Substitutions in a nanobody directed at an Oxymonadida SUI1 domain-containing protein

The starting design was a nanobody (VHH) modelled against a SUI1 domain-containing protein from Oxymonadida, possibly a single domain of that protein. All structures and binding effects described here were computed, not measured.

Target: MSTNIPGITQVDPFKSEIEETAAGADGLIHLRVQNRVGKKKVTTITGFNDMVNFDAVLKRLQKDFNCGGSIVDDKEFGRVLRVNGDFRDQLKKFLVDNGMVHENQIKIHVG

Starting design: QVQLQESGGGLVQPGGSLRLSCAASGTKDGLIDMGWYRQAPGKERELVASINIFIGTSYAESVEGRFTISRDNVKNTLYLQMNSLKPEDTAMYYCRDELSGSWGQGTQVTVSS

The two are predicted to dock like this:
């Protein structure tokens, strides 16, 4: 479809409201970077719903980004995906390119 | 270029079962995000089931509990197991590669009442 509505990137007329994305209750995936000891950085992904196959995502990210990472259970945010390094922009592209979320569901935190 | 070929449709009595197959070729990274759609005469094409290897499966309310979407990574083939078929399931069924937007040619399912 070539027609765009303000605030909406692309609408596929064959999709129904049953289409699932990876985003949970608030509808947003949050990408944040945290500084670690020794100028190391870790990027975290929060906001995934519990249907997401975290192991498959982590394995693919480690391969594509050539990085380490982990899955951490957080009492507030649930399961959190972490990758070693600052991969905020690359993670946004990965999530969109693999059909996991729409671009407007991603918030990159400056930091 | 992605190419999709459905098979497994046919005529079945109410309550019967069918398994549809969708053989794929030309996919960049395999069957990452796929869907089964159907179109009955005089109706719009509708999503019936979807599968994404990272977020799982979803089903239309009308088929939930009766249909199961799955994939075979070795054969690069998408499946739709349809149980407890009803006359209202009669339609042309299409598979779609959601990342490329490519469609198969469809396979007819007819449930006689």
């Amino acid at each position: 479809m070539s027609t765009n509505i303000p605030g909406i990137t692309q609408v596929d007329p064959f999709k129904s409201e049953i289409e699932e994305t990876a985003a949970g209750a608030d509808g947003l995936i949050h990408l944040r970077v945290q500084n670690r000891v020794g100028k190391k950085k870790v990027t975290t992904i929060t906001g995934f719903n519990d249907m997401v196959n975290f192991d498959a995502v982590l394995k693919r990210l480690q391969k594509d980004f050539n990085c380490g990472g982990s899955i951490v259970d957080d009492k507030e945010f649930g399961r959190v995906l972490r990758v070693n390094g600052d991969f905020r922009d690359q993670l946004k592209k990965f999530l969109v390119d693999n059909g996991m979320v729409h671009e407007n569901q991603i918030k990159i935190h400056v930091g | 270029q992605v190419q999709l070929q459905e098979s497994g449709g046919g005529l079945v009595q109410p309550g019967g079962s069918l398994r549809l197959s969708c053989a794929a070729s030309g996919t960049k990274d395999g069957l990452i995000d796929m869907g089964w759609y159907r179109q009955a005469p005089g109706k719009e094409r509708e999503l019936v089931a979807s599968i994404n290897i990272f977020i799982g499966t979803s089903y239309a309310e009308s088929v939930e509990g009766r249909f199961t979407i799955s994939r075979d990574n070795v054969k690069n083939t998408l499946y739709l197991q349809m149980n407890s078929l009803k006359p209202e399931d009669t339609a042309m069924y299409y598979c779609r590669d959601e990342l490329s937007g490519s469609w198969g040619q469809g396979t007819q399912v007819t449930v006689s009442s």

Residues are numbered sequentially along each chain, without an antibody numbering scheme. In the binder's CDR2, Phe54 lay against the target's helical residues Ala56, Val57, Arg60, Phe94 and Asn98 and the loop residue Met100. Binder residues Asn52, Ile55 and Ser58 made contacts nearby. Framework residues Tyr37, Arg45 and Trp103 gathered around target Phe14, and Leu47 met target Ile18. In CDR3, Arg96 formed a salt bridge with target Asp12, Glu98 sat near that same acid, and Leu99 touched target Asn98.

Each variant was compared with the parent sequence, meaning the best design up to that point.

Variant 1. With Ile51→Thr and Leu99→Ile, the binder was predicted to be tighter than the starting design. Position 51 in CDR2 made no steady target contact either way, and Ile99 rested on target Asn98 as leucine had. Elsewhere, binder Asp33 gained a salt bridge to target Lys15. An indirect adjustment of the loops is plausible, but neither substitution could be credited alone. Both were carried forward.

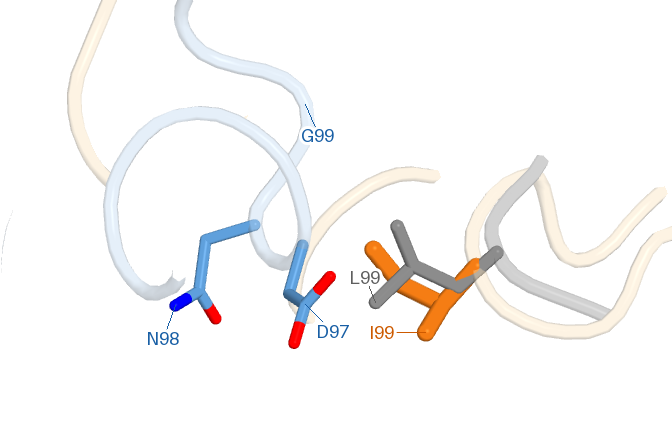
Leu99→Ile beside target Asp97, Asn98 and Gly99, with the old side chain gray, the new one orange and target residues blue. Dashes in these pictures mark polar contacts in a single prediction; the text follows the consensus of the predictions, so the two can differ.

Variant 2. Edited by Asp29→Glu and Phe54→Met, the binder was expected to bind far less strongly, and it could not be placed with confidence. Asp29 in CDR1 had only grazed target Arg60, whereas Phe54 had packed extensively and made a backbone-to-backbone hydrogen bond with target Asn53. Flexible methionine may be a poor stand-in for a flat, rigid ring, although the two substitutions were not separated.

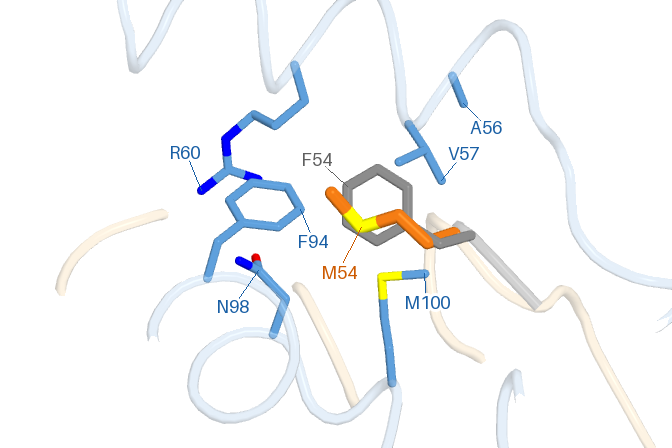
Phe54→Met among target Ala56, Val57, Arg60, Phe94, Asn98 and Met100.

Variant 3. Introduced together, Ile53→Phe and Phe54→Leu sharply lowered the predicted affinity and left no reliable pose. Binder Ile53 had brushed target Asn53, Ala56 and Arg60. Moving the ring one position along CDR2 may have crowded that edge while leaving the smaller leucine to cover the hydrophobic patch.

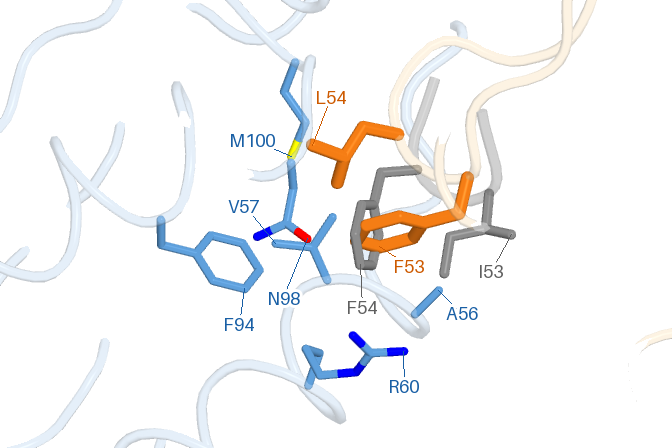
Ile53→Phe and Phe54→Leu, overlaid on the parent pose, near target Ala56, Val57, Arg60, Phe94, Asn98 and Met100.

Variant 4. The pair Phe54→Leu and Glu98→Asp gave a binder predicted to be far looser than the parent sequence, with its position uncertain. Binder Glu98 had packed against target Lys15, close to the like charge of Asp12. Aspartate kept that charge on a shorter side chain, so it may have offered little to offset the loss of the ring at 54.

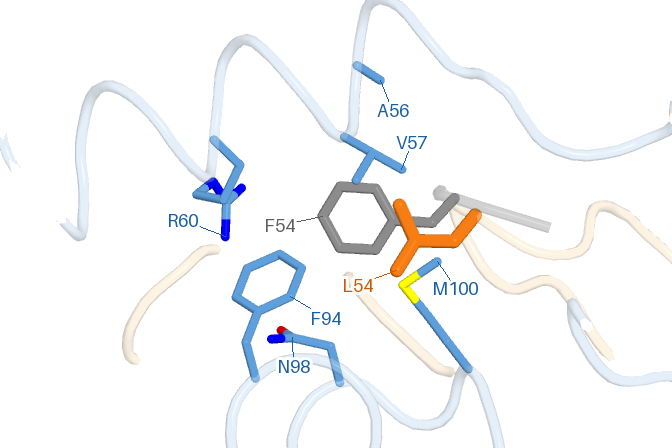
Phe54→Leu, overlaid on the parent pose, near target Ala56, Val57, Arg60, Phe94, Asn98 and Met100.

Variant 5. When Ile32→Phe and Glu98→Tyr were made, modelled binding weakened greatly and no dependable pose emerged. Ile32 in CDR1 had rested on target Asn98, where a ring might not fit. Tyrosine removed the binder's negative charge near target Asp12, but added bulk of its own. Either substitution could have been responsible.

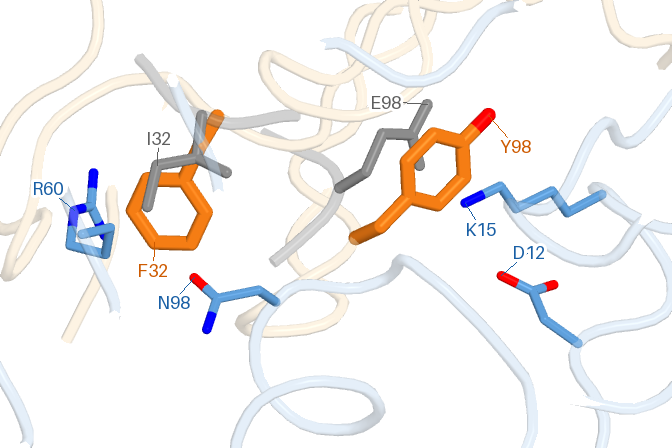
Ile32→Phe and Glu98→Tyr near target Asp12, Lys15, Arg60 and Asn98.

Variant 6. Introducing Ile32→Ala and Ile55→Glu severely compromised the predicted affinity, and the binder's placement was unresolved. Alanine shortened the side chain that had reached target Asn98. Binder Ile55 had packed on target Thr21, Ala22 and Met100, and glutamate probably suited that largely nonpolar surface poorly, especially with target Glu20 nearby.

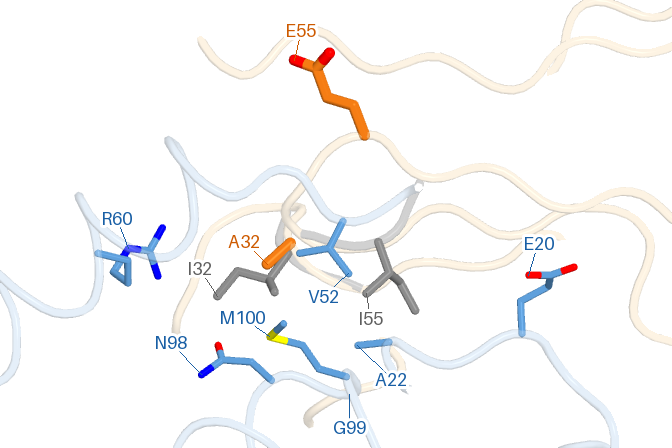
Ile32→Ala and Ile55→Glu, overlaid on the parent pose, near target Glu20, Ala22, Asn98 and Met100.

Variant 7. With Ile55→Trp and Glu98→Gln, the binder was predicted to be much looser than the parent sequence and had no trustworthy pose. Glutamine removed the charge near target Asp12 with little change in size. That made tryptophan the likelier cause, perhaps too large for isoleucine's place beside target Thr21 and Ala22, but it was not tested alone.

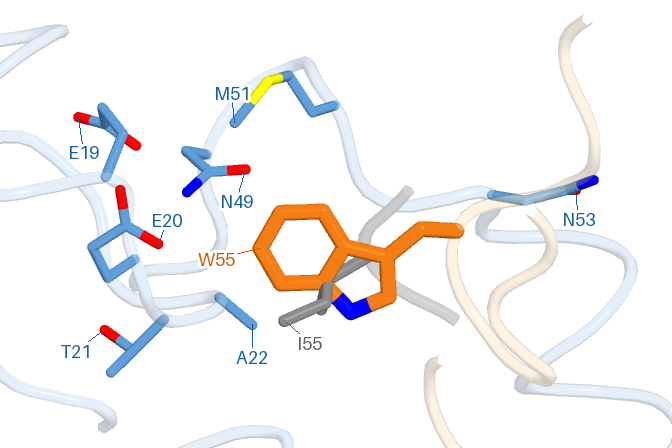
Ile55→Trp near target Glu19, Glu20, Thr21, Ala22, Asn49, Met51 and Asn53.

Variant 8. Edited by Ile53→Leu and Phe54→Leu, the binder was expected to bind far more weakly, and its pose was uncertain. The change at 53 was a mild one at a marginal contact. Leucine at 54 had now fared badly with three different partners, suggesting that hydrophobicity without phenylalanine's size and shape was not enough.

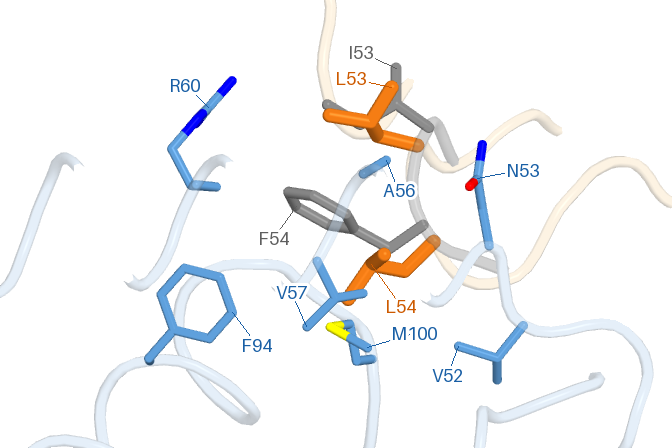
Ile53→Leu and Phe54→Leu, overlaid on the parent pose, near target Val52, Asn53, Ala56, Val57, Arg60, Phe94 and Met100.

Variant 9. Together, Asn52→Ala and Ser58→Asp caused a large fall in predicted affinity, with no convincing placement. Binder Asn52 had hydrogen-bonded to the backbone of target Asn98, which an alanine side chain cannot do. Ser58 had lightly touched target Glu20, so aspartate would have set one acid beside another. Either change could have contributed.

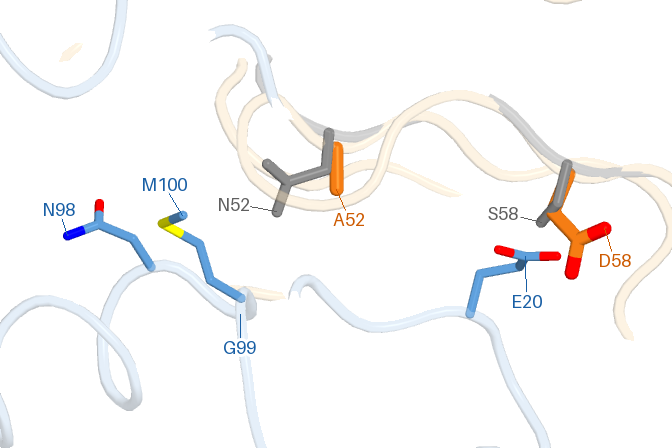
Asn52→Ala and Ser58→Asp, overlaid on the parent pose, near target Glu20, Asn98, Gly99 and Met100.

Variant 10. With Glu98→Arg alone, the binder was predicted to be tighter than the parent sequence. Glutamate had lain against target Lys15 and near Asp12, whereas arginine formed a salt bridge with target Glu17 and a hydrogen bond to its backbone. The bridge from binder Asp33 to target Lys15 was lost. A long, positive side chain apparently suited this acidic loop well enough to outweigh that loss, and Arg98 was carried forward.

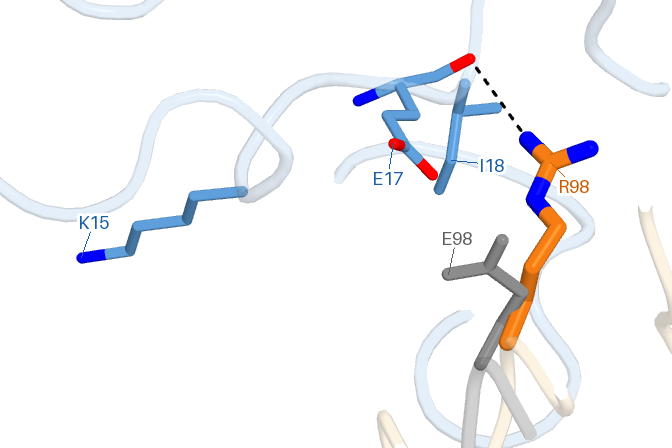
Glu98→Arg beside target Lys15, Glu17 and Ile18.

Variant 11. When Asp29→Asn and the reversion Thr51→Ile were made, the binder was expected to bind less strongly. Asn29 lost aspartate's slight contact with target Arg60, and position 51 again made no steady contact. A weak charge attraction at 29 or an indirect effect at 51 could have mattered; the contacts did not settle which. The parent sequence was kept.

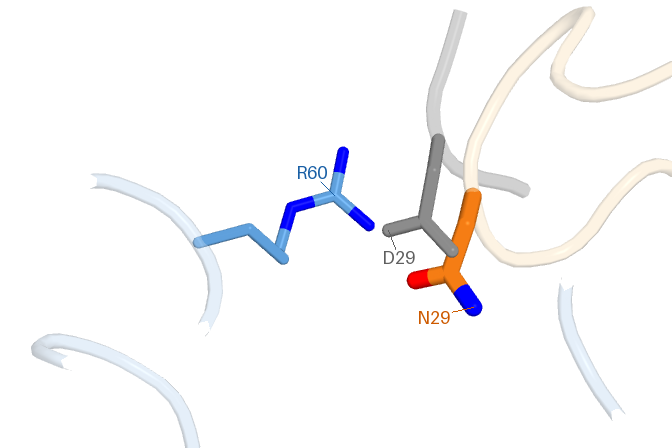
Asp29→Asn beside target Arg60.

Variant 12. Introduced on its own, Phe54→Gly greatly reduced the predicted affinity and left no credible pose. Glycine could in principle keep the backbone hydrogen bond to target Asn53, but had no side chain to pack on Val57, Phe94, Met100 and their neighbours. It may also have made CDR2 more flexible.

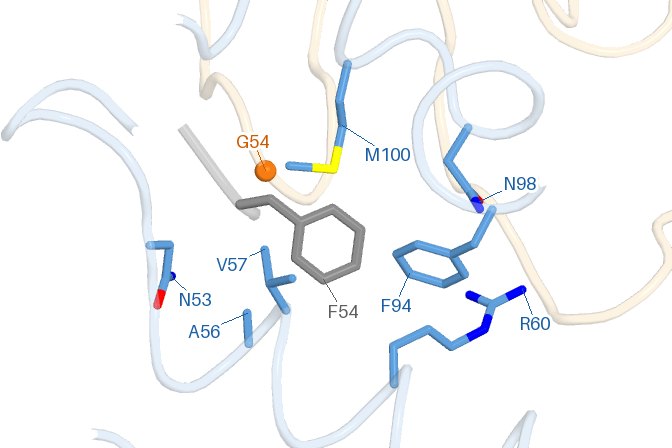
Phe54→Gly among target Asn53, Ala56, Val57, Arg60, Phe94, Asn98 and Met100.

Variant 13. With Phe54→Gln, the binder was predicted to be far looser than the parent sequence and could not be reliably positioned. Glutamine offered a polar amide where the ring had met mostly nonpolar target side chains. Simply having a side chain there did not appear sufficient.

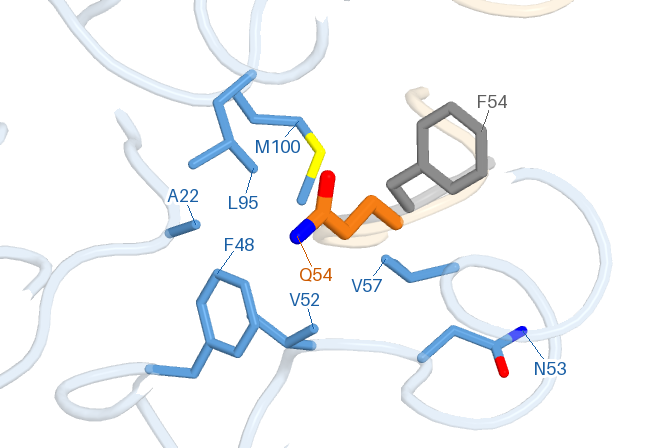
Phe54→Gln, overlaid on the parent pose, near target Ala22, Phe48, Val52, Asn53, Val57, Leu95 and Met100.

Variant 14. Edited by Phe54→Glu, the binder was expected to bind much less strongly, again without a settled pose. Any attraction to target Arg60 was probably too small to repay the lost packing and the cost of placing a charge against Val57 and Phe94.

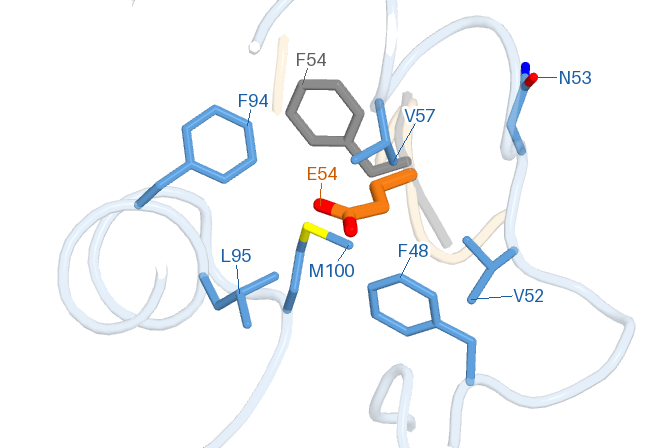
Phe54→Glu, overlaid on the parent pose, near target Phe48, Val52, Asn53, Val57, Phe94, Leu95 and Met100.

Variant 15. Introducing Ile32→Phe and Ile99→Val lowered the predicted affinity steeply, leaving the pose undetermined. In the parent sequence, Ile32 just reached target Arg60 and Asn98, while Ile99 packed on Asn98. Phenylalanine at 32 had now appeared in two poor variants, hinting at limited room, although valine may also have thinned the packing at 99.

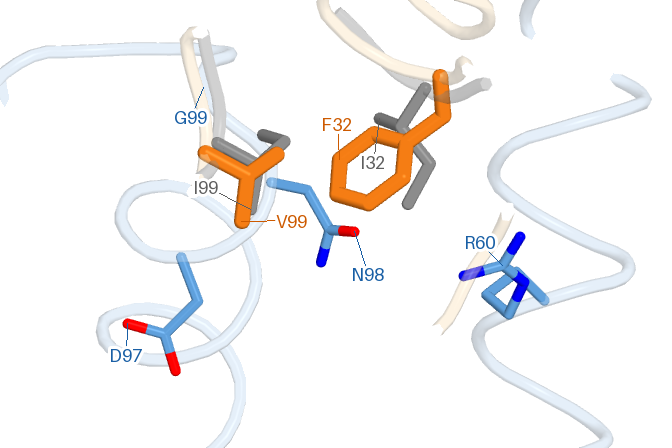
Ile32→Phe and Ile99→Val near target Arg60, Asp97, Asn98 and Gly99.

Variant 16. With Asp33→Tyr and Asn52→His, the binder was predicted to be tighter than the parent sequence. Asp33 in CDR1 had only skimmed target Asn98 and Gly99, whereas Tyr33 packed on target Glu20 and hydrogen-bonded to both its side chain and its backbone. His52 preserved the hydrogen bond to the backbone of target Asn98. Binder Ser50 and Ser58 also gained hydrogen bonds to Glu20, and Arg98 gained one to the backbone of target Ile18. This network plausibly explained the gain, though the two substitutions were not separated. Both were kept.

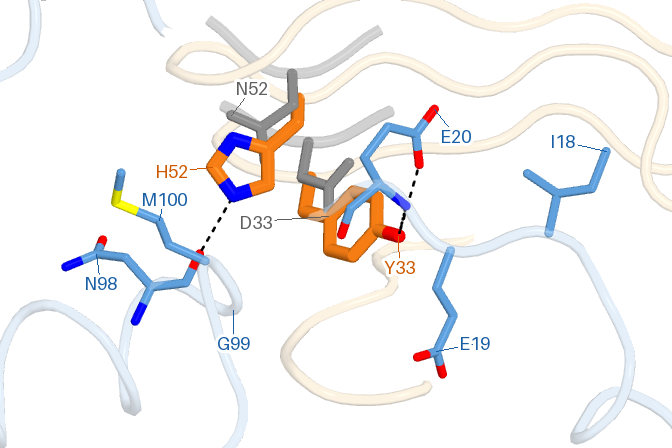
Asp33→Tyr and Asn52→His near target Ile18, Glu19, Glu20, Asn98, Gly99 and Met100.

Variant 16 was the best design overall, with a confidently modelled interface and much stronger predicted binding than the start. It carried Asp33→Tyr, Ile51→Thr, Asn52→His, Glu98→Arg and Leu99→Ile.

Final design: QVQLQESGGGLVQPGGSLRLSCAASGTKDGLIYMGWYRQAPGKERELVASTHIFIGTSYAESVEGRFTISRDNVKNTLYLQMNSLKPEDTAMYYCRDRISGSWGQGTQVTVSS

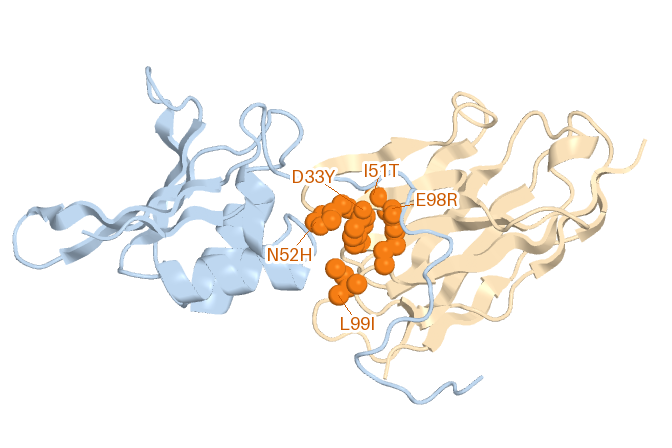
The whole final complex, with the target pale blue, the binder pale orange and side chains that differ from the start as orange spheres.

The predictions favored, above all, phenylalanine at binder position 54, covering the target patch around Val57, Phe94 and Met100. Glycine, glutamine and glutamate each fared far worse alone, as did leucine and methionine in pairs; other aromatics were not tried. Around this anchor, the models favored a hydrogen-bond donor at 52 for the backbone of target Asn98, and medium-sized aliphatic side chains at 32, 55 and 99, although that evidence came from paired substitutions.

For the target's acidic loop, the predictions favored positive charges and hydroxyl groups. In the final model, binder Arg96 and Arg98 formed salt bridges with target Glu17, while Arg98, Tyr33, Ser50 and Ser58 engaged target Glu20. Framework Tyr37, Arg45 and Trp103 still packed on target Phe14, but were never varied. The predictions argued against giving up the ring at 54 and, more tentatively, against large size changes at 32 and 55 or acidic side chains facing the target's Glu17 and Glu20.